# Designing a minibinder against a bacterial DinB family protein

Our target was a bacterial DinB family protein: MQMSKMMIQPRLDYFHMIHGVTRRIVDQIPADKLDYKPTDAVRTFSETVQHMYGCLDSMMKMTKEGTFCEDTKADIKTKADLNKFVDDMFASAMKTWESVTDAELNRKVDAYGTSFDAWQFPFFAVDEHWHHRGALTIYLRMLGIAPIMIYDYQG

The starting minibinder was: GSLLKSFLAAASSIPGMSSEEKDKLVDRFVKDGREERKKLGKRFLPILSDAMFVLAKYWDYFSEKQKKKIEDFVLEVRNN

Folding the sequences together gives this model.
């Protein structure tokens, strides 16, 4: 199947709305609970958020560059560091997307031991986002905090 | 009912449609899309996204005028 930016753009516009809700969920994370996790077998609050947005940035670059990219990382120690990382990674991913051409979307990219169409990586990042946001909402509730309702887009 | 359900019911028939039938399908897609957007607000975007993936499979069966109508609707949603 040949893919174009016009065909994908509505999904990314929807994801922009989803990000807006997630950004407010990140605001709900108490500054002294960045390292909270319910069990040793899972990521902490901070690690989960870093993965969601680090992979968004790297997977958008995989689409643009046509090659495997490691997740983008930063040294996150404070809530301010985490907030900045989220904002920077979303802005970087959207800027990268602006530069992607239809031809670049249809290249084959070797990653994870197989081959993908380049247009698939933004969708993988979106799938990672839904999956991990569920964990954030559970972590908040375990701390007695009601998460922002997922359909509350605030305009 | 919904834009996606109505569109999926017609989609497998697109290769056999006349130009006039495809004109009617595209006009109905835009009309139903506008109506569904009114009802759903921002929740319309994932429905439009799913419809566009179905359209991608049959894209080459549409004329340039038919494609333009679909593209203009996508831009209308994006810009409003």
């Amino acid at each position: 199947m040949q893919m174009s930016k016009m065909m994908i753009q509505p999904r990314l516009d929807y994801f922009h709305m989803i990000h807006g809700v997630t950004r407010r969920i990140v605001d709900q994370i108490p500054a002294d609970k960045l390292d909270y996790k319910p069990t040793d077998a899972v990521r902490t609050f901070s690690e989960t958020v870093q993965h969601m947005y680090g992979c968004l940035d790297s997977m958008m670059k995989m689409t643009k560059e046509g090659t495997f990219c490691e997740d983008t990382k930063a040294d996150i120690k404070t809530k301010a560091d985490l907030n900045k990382f989220v904002d920077d990674m979303f802005a970087s991913a959207m800027k990268t997307w602006e530069s992607v051409t239809d031809a670049e979307l249809n290249r084959k990219v070797d990653a994870y031991g197989t081959s993908f169409d380049a247009w698939q990586f933004p969708f993988f990042a979106v799938d990672e986002h839904w999956h991990h946001r569920g964990a954030l909402t559970i972590y908040l509730r375990m701390l007695g905090i009601a998460p922002i309702m997922i359909y509350d887009y605030q305009g | 009912g919904s834009l996606l359900k109505s569109f999926l019911a017609a989609a497998s028939s697109i290769p056999g449609m006349s130009s006039e039938e495809k004109d009617k399908l595209v006009d109905r897609f835009v009309k139903d899309g506008r109506e569904e957007r009114k009802k759903l607000g921002k929740r319309f975007l994932p429905i439009l996204s799913d419809a566009m993936f179905v359209l991608a499979k049959y894209w080459d069966y549409f004329s340039e005028k038919q494609k333009k109508k679909i593209e203009d609707f996508v831009l209308e949603v994006r810009n409003n």

All the structures and binding effects that follow were computed, and however plausible they seem, none was measured.

## 1. L45V+L48D+D50N+F53Y

This mutant ranked far worse than the starting design. The model could not place it reliably, so we had only the old contacts to reason from. On binder helix 3, Leu45 had rested against the target's Asp13 and Tyr14, Leu48 against Pro10, and Phe53 against Met3, Trp119 and Phe123, while Asp50 formed a salt bridge with Arg11. Putting a charge beside Pro10 and neutralizing Arg11's partner were both plausible costs.

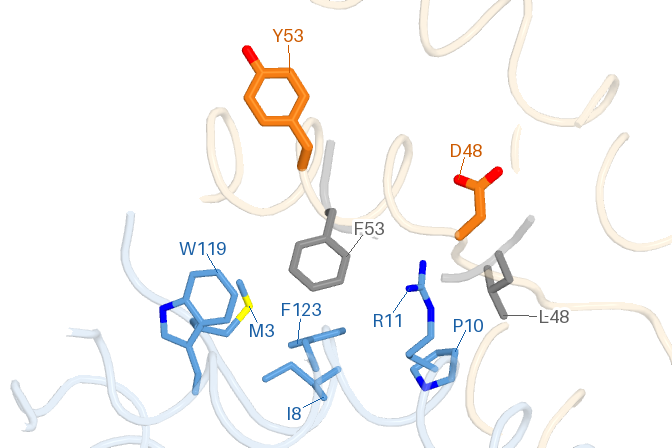
F53Y and L48D, laid onto the earlier design's pose near target Met3, Pro10, Arg11, Trp119 and Phe123, with old side chains gray, new ones orange and target residues blue. Each close-up shows one of several predicted models, with close polar atoms joined by dashes; the text goes by what most predictions agree on, which may be fewer bonds.

## 2. K22L+K31E+L45K

Predicted affinity fell sharply, and no dependable complex emerged. The binder's Lys22 and Lys31, on helix 2, had no lasting contact with the target, which made L45K the main suspect. Lysine might seem a good match for target Asp13, but it gave up leucine's branched, nonpolar surface beside Tyr14.

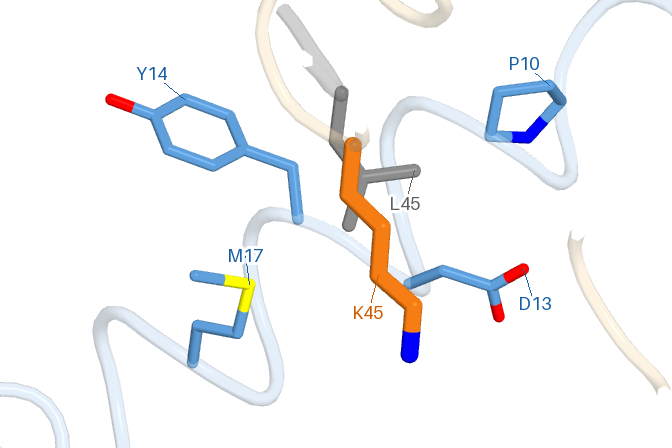
L45K beside target Pro10, Asp13, Tyr14 and Met17.

## 3. S49P

With S49P alone, the binder was much less likely to bind, by the model, and its position became uncertain. Ser49, in helix 3, had nestled against the target's Pro10 and Arg11 and hydrogen-bonded to Arg11. Proline has no hydroxyl to offer, and it probably disturbed the helix too.

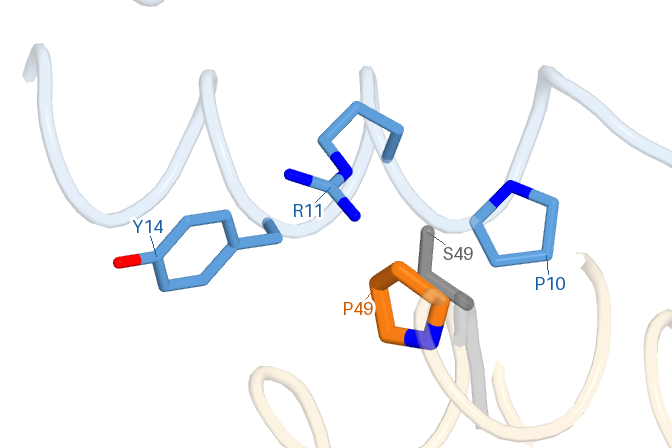
S49P with target Pro10, Arg11 and Tyr14.

## 4. S49L

Leucine at the same position was predicted to weaken binding greatly, again without a trustworthy pose. Leucine is comfortable in a helix, so helix breaking could hardly explain both results. The likelier common reason was that the space by target Pro10 and Arg11 suited a small side chain able to hydrogen-bond.

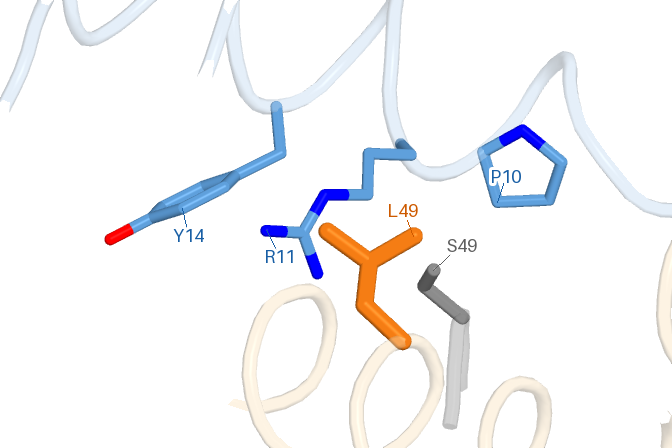
S49L with target Pro10, Arg11 and Tyr14.

## 5. K42R+R43F+K57N+E71P

This combination ranked far below the starting design, and its placement was unresolved. Binder Lys42 had touched target Met17 and hydrogen-bonded to the Gly155 backbone. Arg43 had met Tyr151, Lys57 had grazed Met1, and Glu71 had leaned on Met6. A proline within helix 4 was an obvious hazard, though its effect could not be separated from the others.

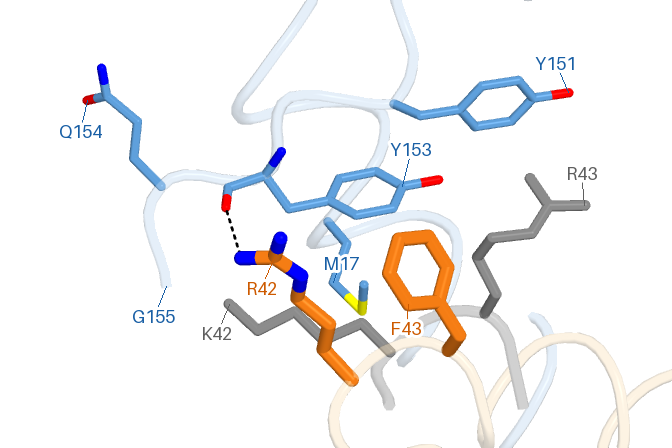
K42R and R43F near target Met17, Tyr151, Tyr153, Gln154 and Gly155.

## 6. S2K+R28K+R37H

Predicted affinity increased with these substitutions, and the mutant became the working design. Binder position 2 lay in helix 1, and positions 28 and 37 in helix 2. None engaged the target consistently before or after, so the contacts did not explain the gain. An effect on the binder's own fold was possible.

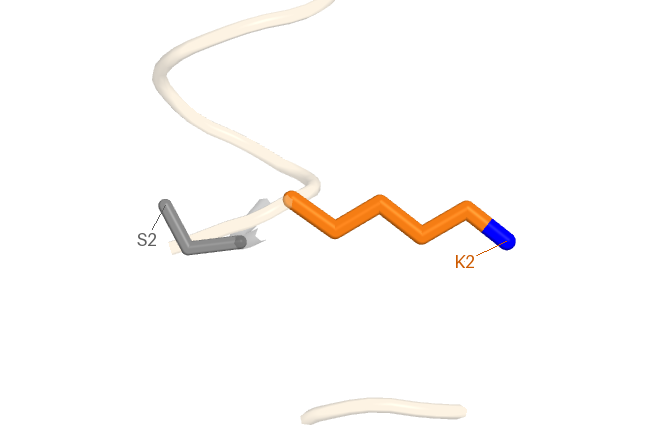
S2K, with no target residue close enough to be drawn.

## 7. K42Y+A56L+V74L+R78Q

By the model, this mutant was far less likely to bind than the working design, and it found no convincing pose. Binder Ala56 had fitted among target Met1, Met3 and Met7, and Val74 against Met6 and Pro10, so leucines may have crowded both sites. Glutamine could not reproduce Arg78's salt bridge with Asp13, and tyrosine put a ring where Lys42 had met Met17.

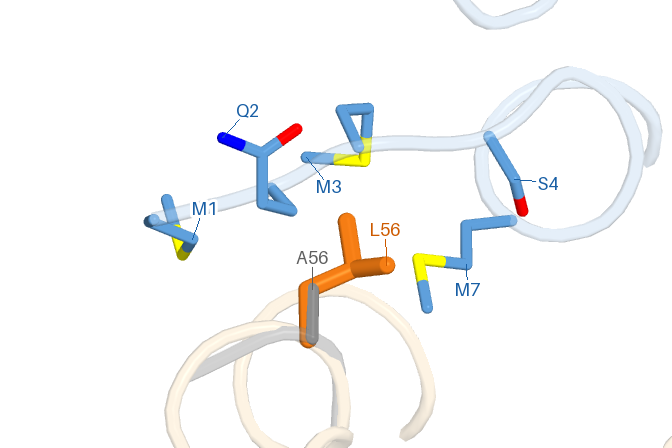
A56L, laid onto the earlier design's pose, near target Met1, Met3 and Met7.

## 8. F53L

This single substitution was predicted to strengthen binding, and it was carried forward. The binder's Phe53 had touched target Met3, Trp119 and Phe123. Leucine kept the two aromatic partners and let go of Met3. Apparently a smaller, more flexible hydrophobic side chain fitted those rings better, even though it reached less of the target.

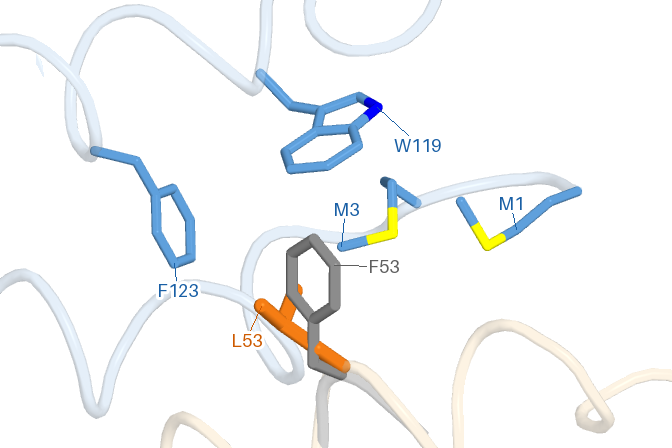
F53L among target Met1, Met3, Trp119 and Phe123.

## 9. M52F+L53Y+K57R+R78F

The ranking dropped steeply for this set, with no reliable structure of the complex. Rigid rings replaced binder Met52, which had lain against target Met6 and Met7, and Leu53, beside Trp119 and Phe123. Crowding there was plausible, but Arg78's salt bridge to Asp13 was removed as well. Lys57 had only brushed Met1.

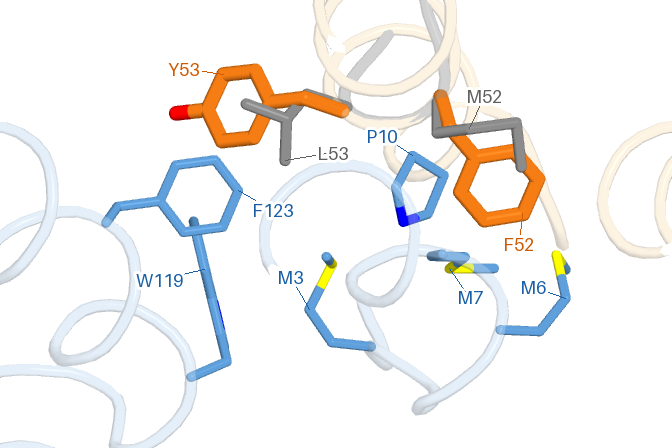
M52F and L53Y, laid onto the earlier design's pose, near target Met6, Met7, Trp119 and Phe123.

## 10. K42D+L45I+P46F+D50E

Here the model predicted much weaker binding, and it could not settle on a pose. The binder's Leu45 and Pro46 had both contacted target Tyr14, and the substitutions changed the branching of one and the bulk of the other. Glutamate kept Asp50's charge but altered its reach toward Arg11, while K42D reversed the charge beside Met17. Any of these could have contributed.

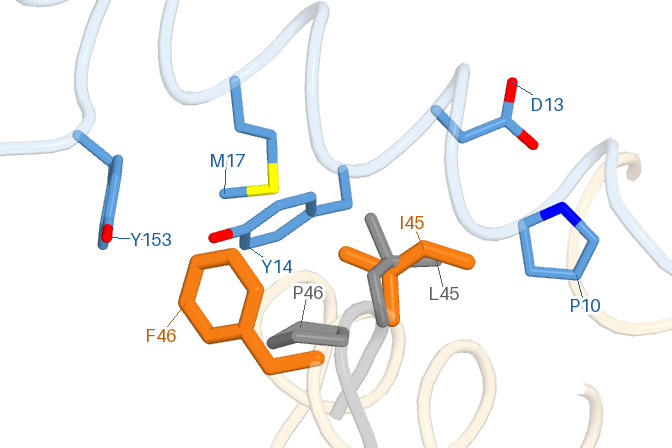
L45I and P46F near target Pro10, Asp13, Tyr14, Met17 and Tyr153.

## 11. G1S+L3F+L8S+K39T

This mutant was more likely to bind, by the model, and took over as the working design. The substitutions sat at the binder's N-terminus, in helix 1 and in helix 2, and neither old nor new residues held on to the target. Any benefit was presumably indirect, and no one substitution could be credited.

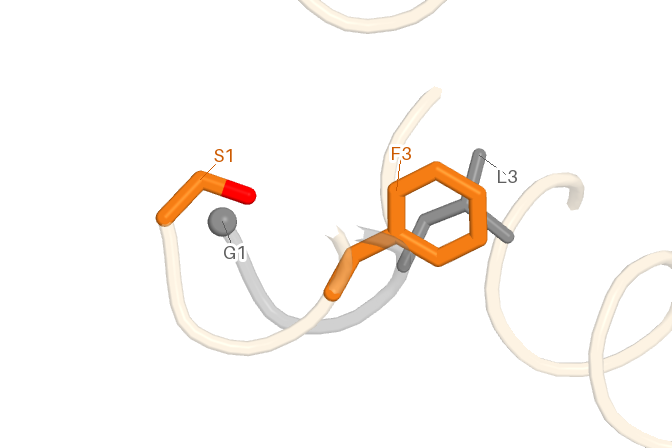
G1S and L3F, with no target residue near enough to be drawn.

## 12. D50V+L53I+K57M+R78H

Predicted affinity decreased greatly. This time we had a pose to inspect. Binder Val50 lost the salt bridge to target Arg11, and neighboring Ser49 lost its hydrogen bond to the same residue. Ile53 kept Phe123 but not Trp119, and Met57 only skimmed Met1, which Lys57 had rested against in the working design.

His78 stayed by Gln9 and Asp13, with a hydrogen bond to Asp13 replacing the salt bridge. Arg43 gained a hydrogen bond to the Tyr151 backbone, which evidently did not make up for the losses.

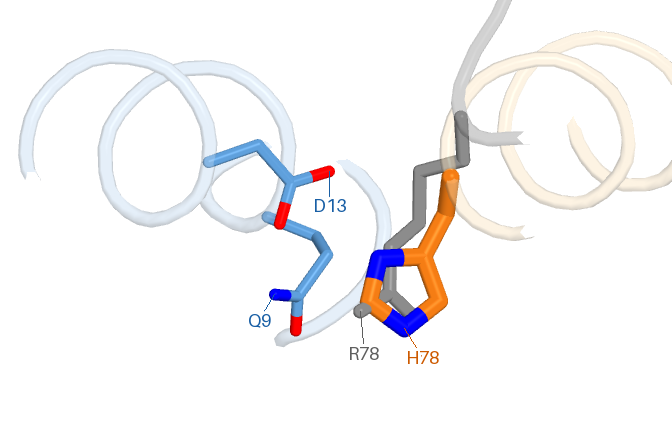
R78H beside target Gln9 and Asp13.

## 13. K42R+D50S+L53I+E71Q

These substitutions also ranked far behind the working design. Binder Ser50 scarcely reached target Arg11, and Ile53 touched Met3 and Phe123 but again missed Trp119. Arg42 made only glancing contact with Met17 and Tyr153, while Gln71 stayed against Met6. The losses shared with the previous mutant suggested that the Arg11 salt bridge, the Trp119 contact or both mattered.

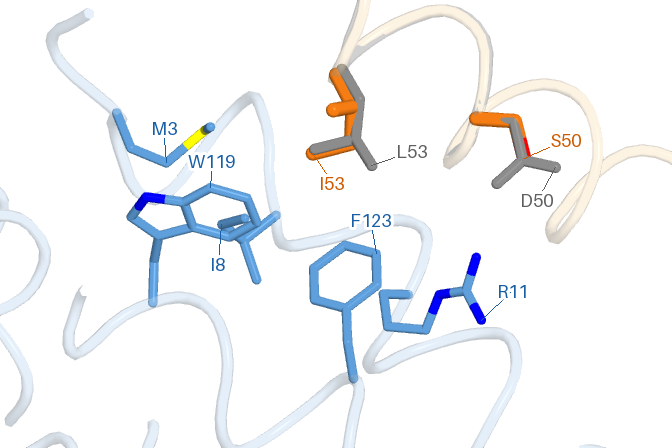
L53I and D50S near target Met3, Arg11, Trp119 and Phe123.

## 14. K42R+S49T+L53Y+E71Y

Binding was predicted to weaken markedly, and the binder's placement was unclear. Threonine kept Ser49's hydroxyl but added a methyl group beside target Pro10 and Arg11, consistent with the idea of a tight site. It was no clean test, however, because larger side chains also arrived at the positions facing Met17, Met6 and the Trp119 and Phe123 rings.

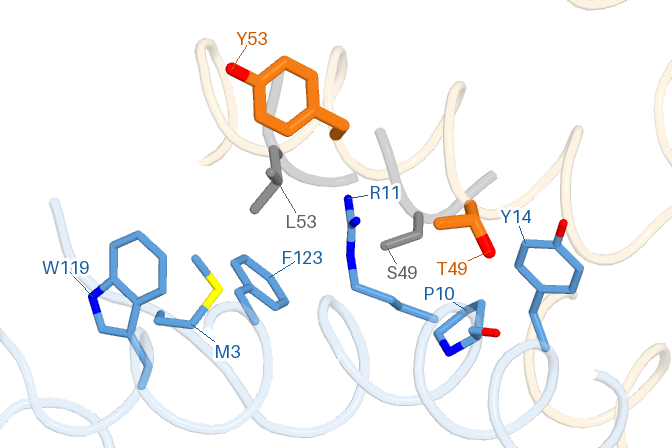
S49T and L53Y near target Pro10, Arg11, Tyr14, Trp119 and Phe123.

## 15. K42L+L45Y+K57Y

This mutant was much less likely to bind, by the model. Yet its contacts grew. Binder Leu42 kept target Met17 and added Tyr153, Tyr45 kept Asp13 and Tyr14 and added Met17, Tyr57 held Met1, and Arg43 picked up Tyr151. The contacts did not account for the drop, a reminder that touching more of a target need not mean fitting it better.

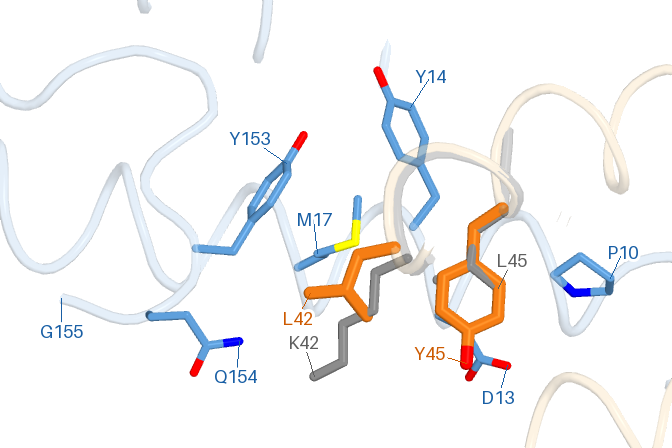
L45Y and K42L near target Asp13, Tyr14, Met17 and Tyr153.

## 16. L53F

Restoring phenylalanine ranked worse than keeping leucine. Binder Phe53 retained target Trp119 and Phe123 and regained Met3, while Ala56 lost its own contact with Met3. The larger ring may have shifted the local fit. Taken with mutant 8, this showed the model preferring leucine to phenylalanine in two different backgrounds.

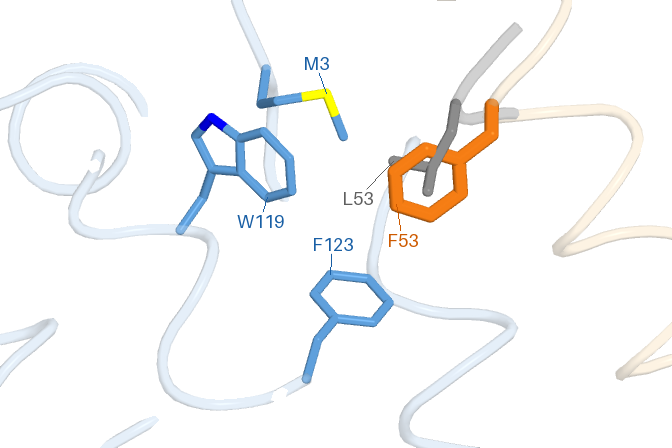
L53F with target Met3, Trp119 and Phe123.

## 17. L53F+W59Y+R78M

For this mutant the decrease in predicted affinity was large. Binder Phe53 still met target Trp119 and Phe123. Tyr59 held Met7 but, unlike tryptophan, missed Met6, and Met52 lost Met6 too, although Leu75 picked it up. Met78 lay along Gln9, Pro10 and Asp13 without a salt bridge. Since L53F alone had cost less, the extra penalty probably came from W59Y, R78M or both.

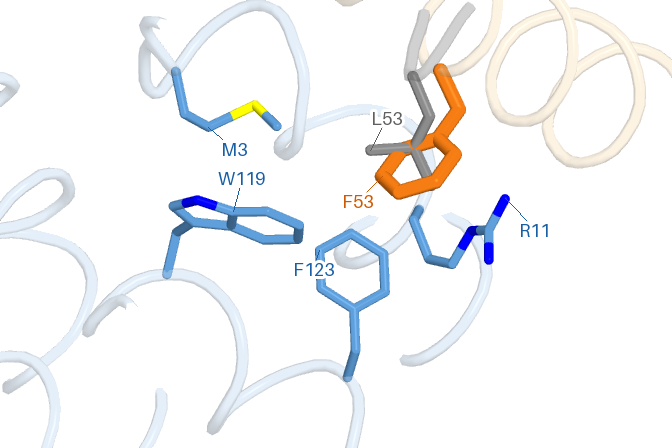
L53F near target Met3, Arg11, Trp119 and Phe123.

## 18. D50L+L53E+K57R+R78E

This set ranked far worse than the working design and gave no credible pose. Leucine removed the charge that had paired binder Asp50 with target Arg11. Glutamates went to position 78, where Asp13 would be expected to repel one, and to position 53, against the largely nonpolar Trp119 and Phe123. K57R, beside Met1, at least preserved its charge.

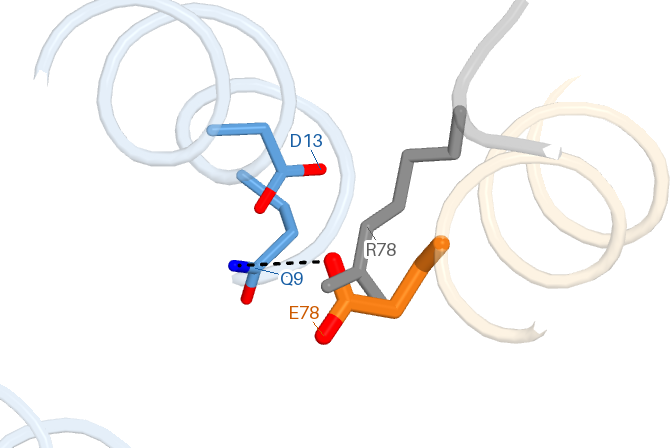
R78E beside target Gln9 and Asp13.

## What the predictions favored

The best design overall was mutant 11: SKFLKSFSAAASSIPGMSSEEKDKLVDKFVKDGREEHKTLGKRFLPILSDAMLVLAKYWDYFSEKQKKKIEDFVLEVRNN

It carried S2K+R28K+R37H, F53L and G1S+L3F+L8S+K39T, ranked far better than the start, and had a confidently modelled interface. Of its substitutions, only F53L directly touched the target.

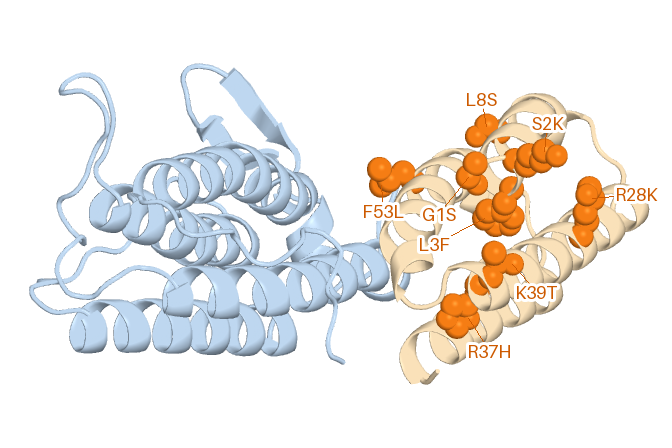
The whole final complex, with the target pale blue, the binder pale orange and side chains that differ from the start as orange spheres.

So what did this target want? Binder helices 3 and 4 carried the interface, and the clearest evidence came from single substitutions. The predictions favored a small, hydrogen-bonding serine at position 49, against target Pro10 and Arg11, and leucine over phenylalanine at position 53, against Trp119 and Phe123.

The remaining preferences were less certain, because those substitutions came in groups. The favored designs kept two salt bridges, from binder Asp50 to target Arg11 and from binder Arg78 to target Asp13. They covered the target's methionine-rich N-terminus with nonpolar Met52, Trp59 and a small Ala56, flanked by Lys57 and Glu71. Hydrophobic Leu48 and Val74 met target Pro10, Leu45 and Pro46 met Tyr14, and the long side chains of Lys42 and Arg43 reached Met17 and Tyr153.

The predictions argued against breaking either salt bridge, adding prolines to the contact helices, putting charges at the nonpolar sites, or enlarging side chains simply to gain contact. They favored keeping this binding face nearly intact, with leucine at position 53, and left more freedom in helices 1 and 2, away from the target.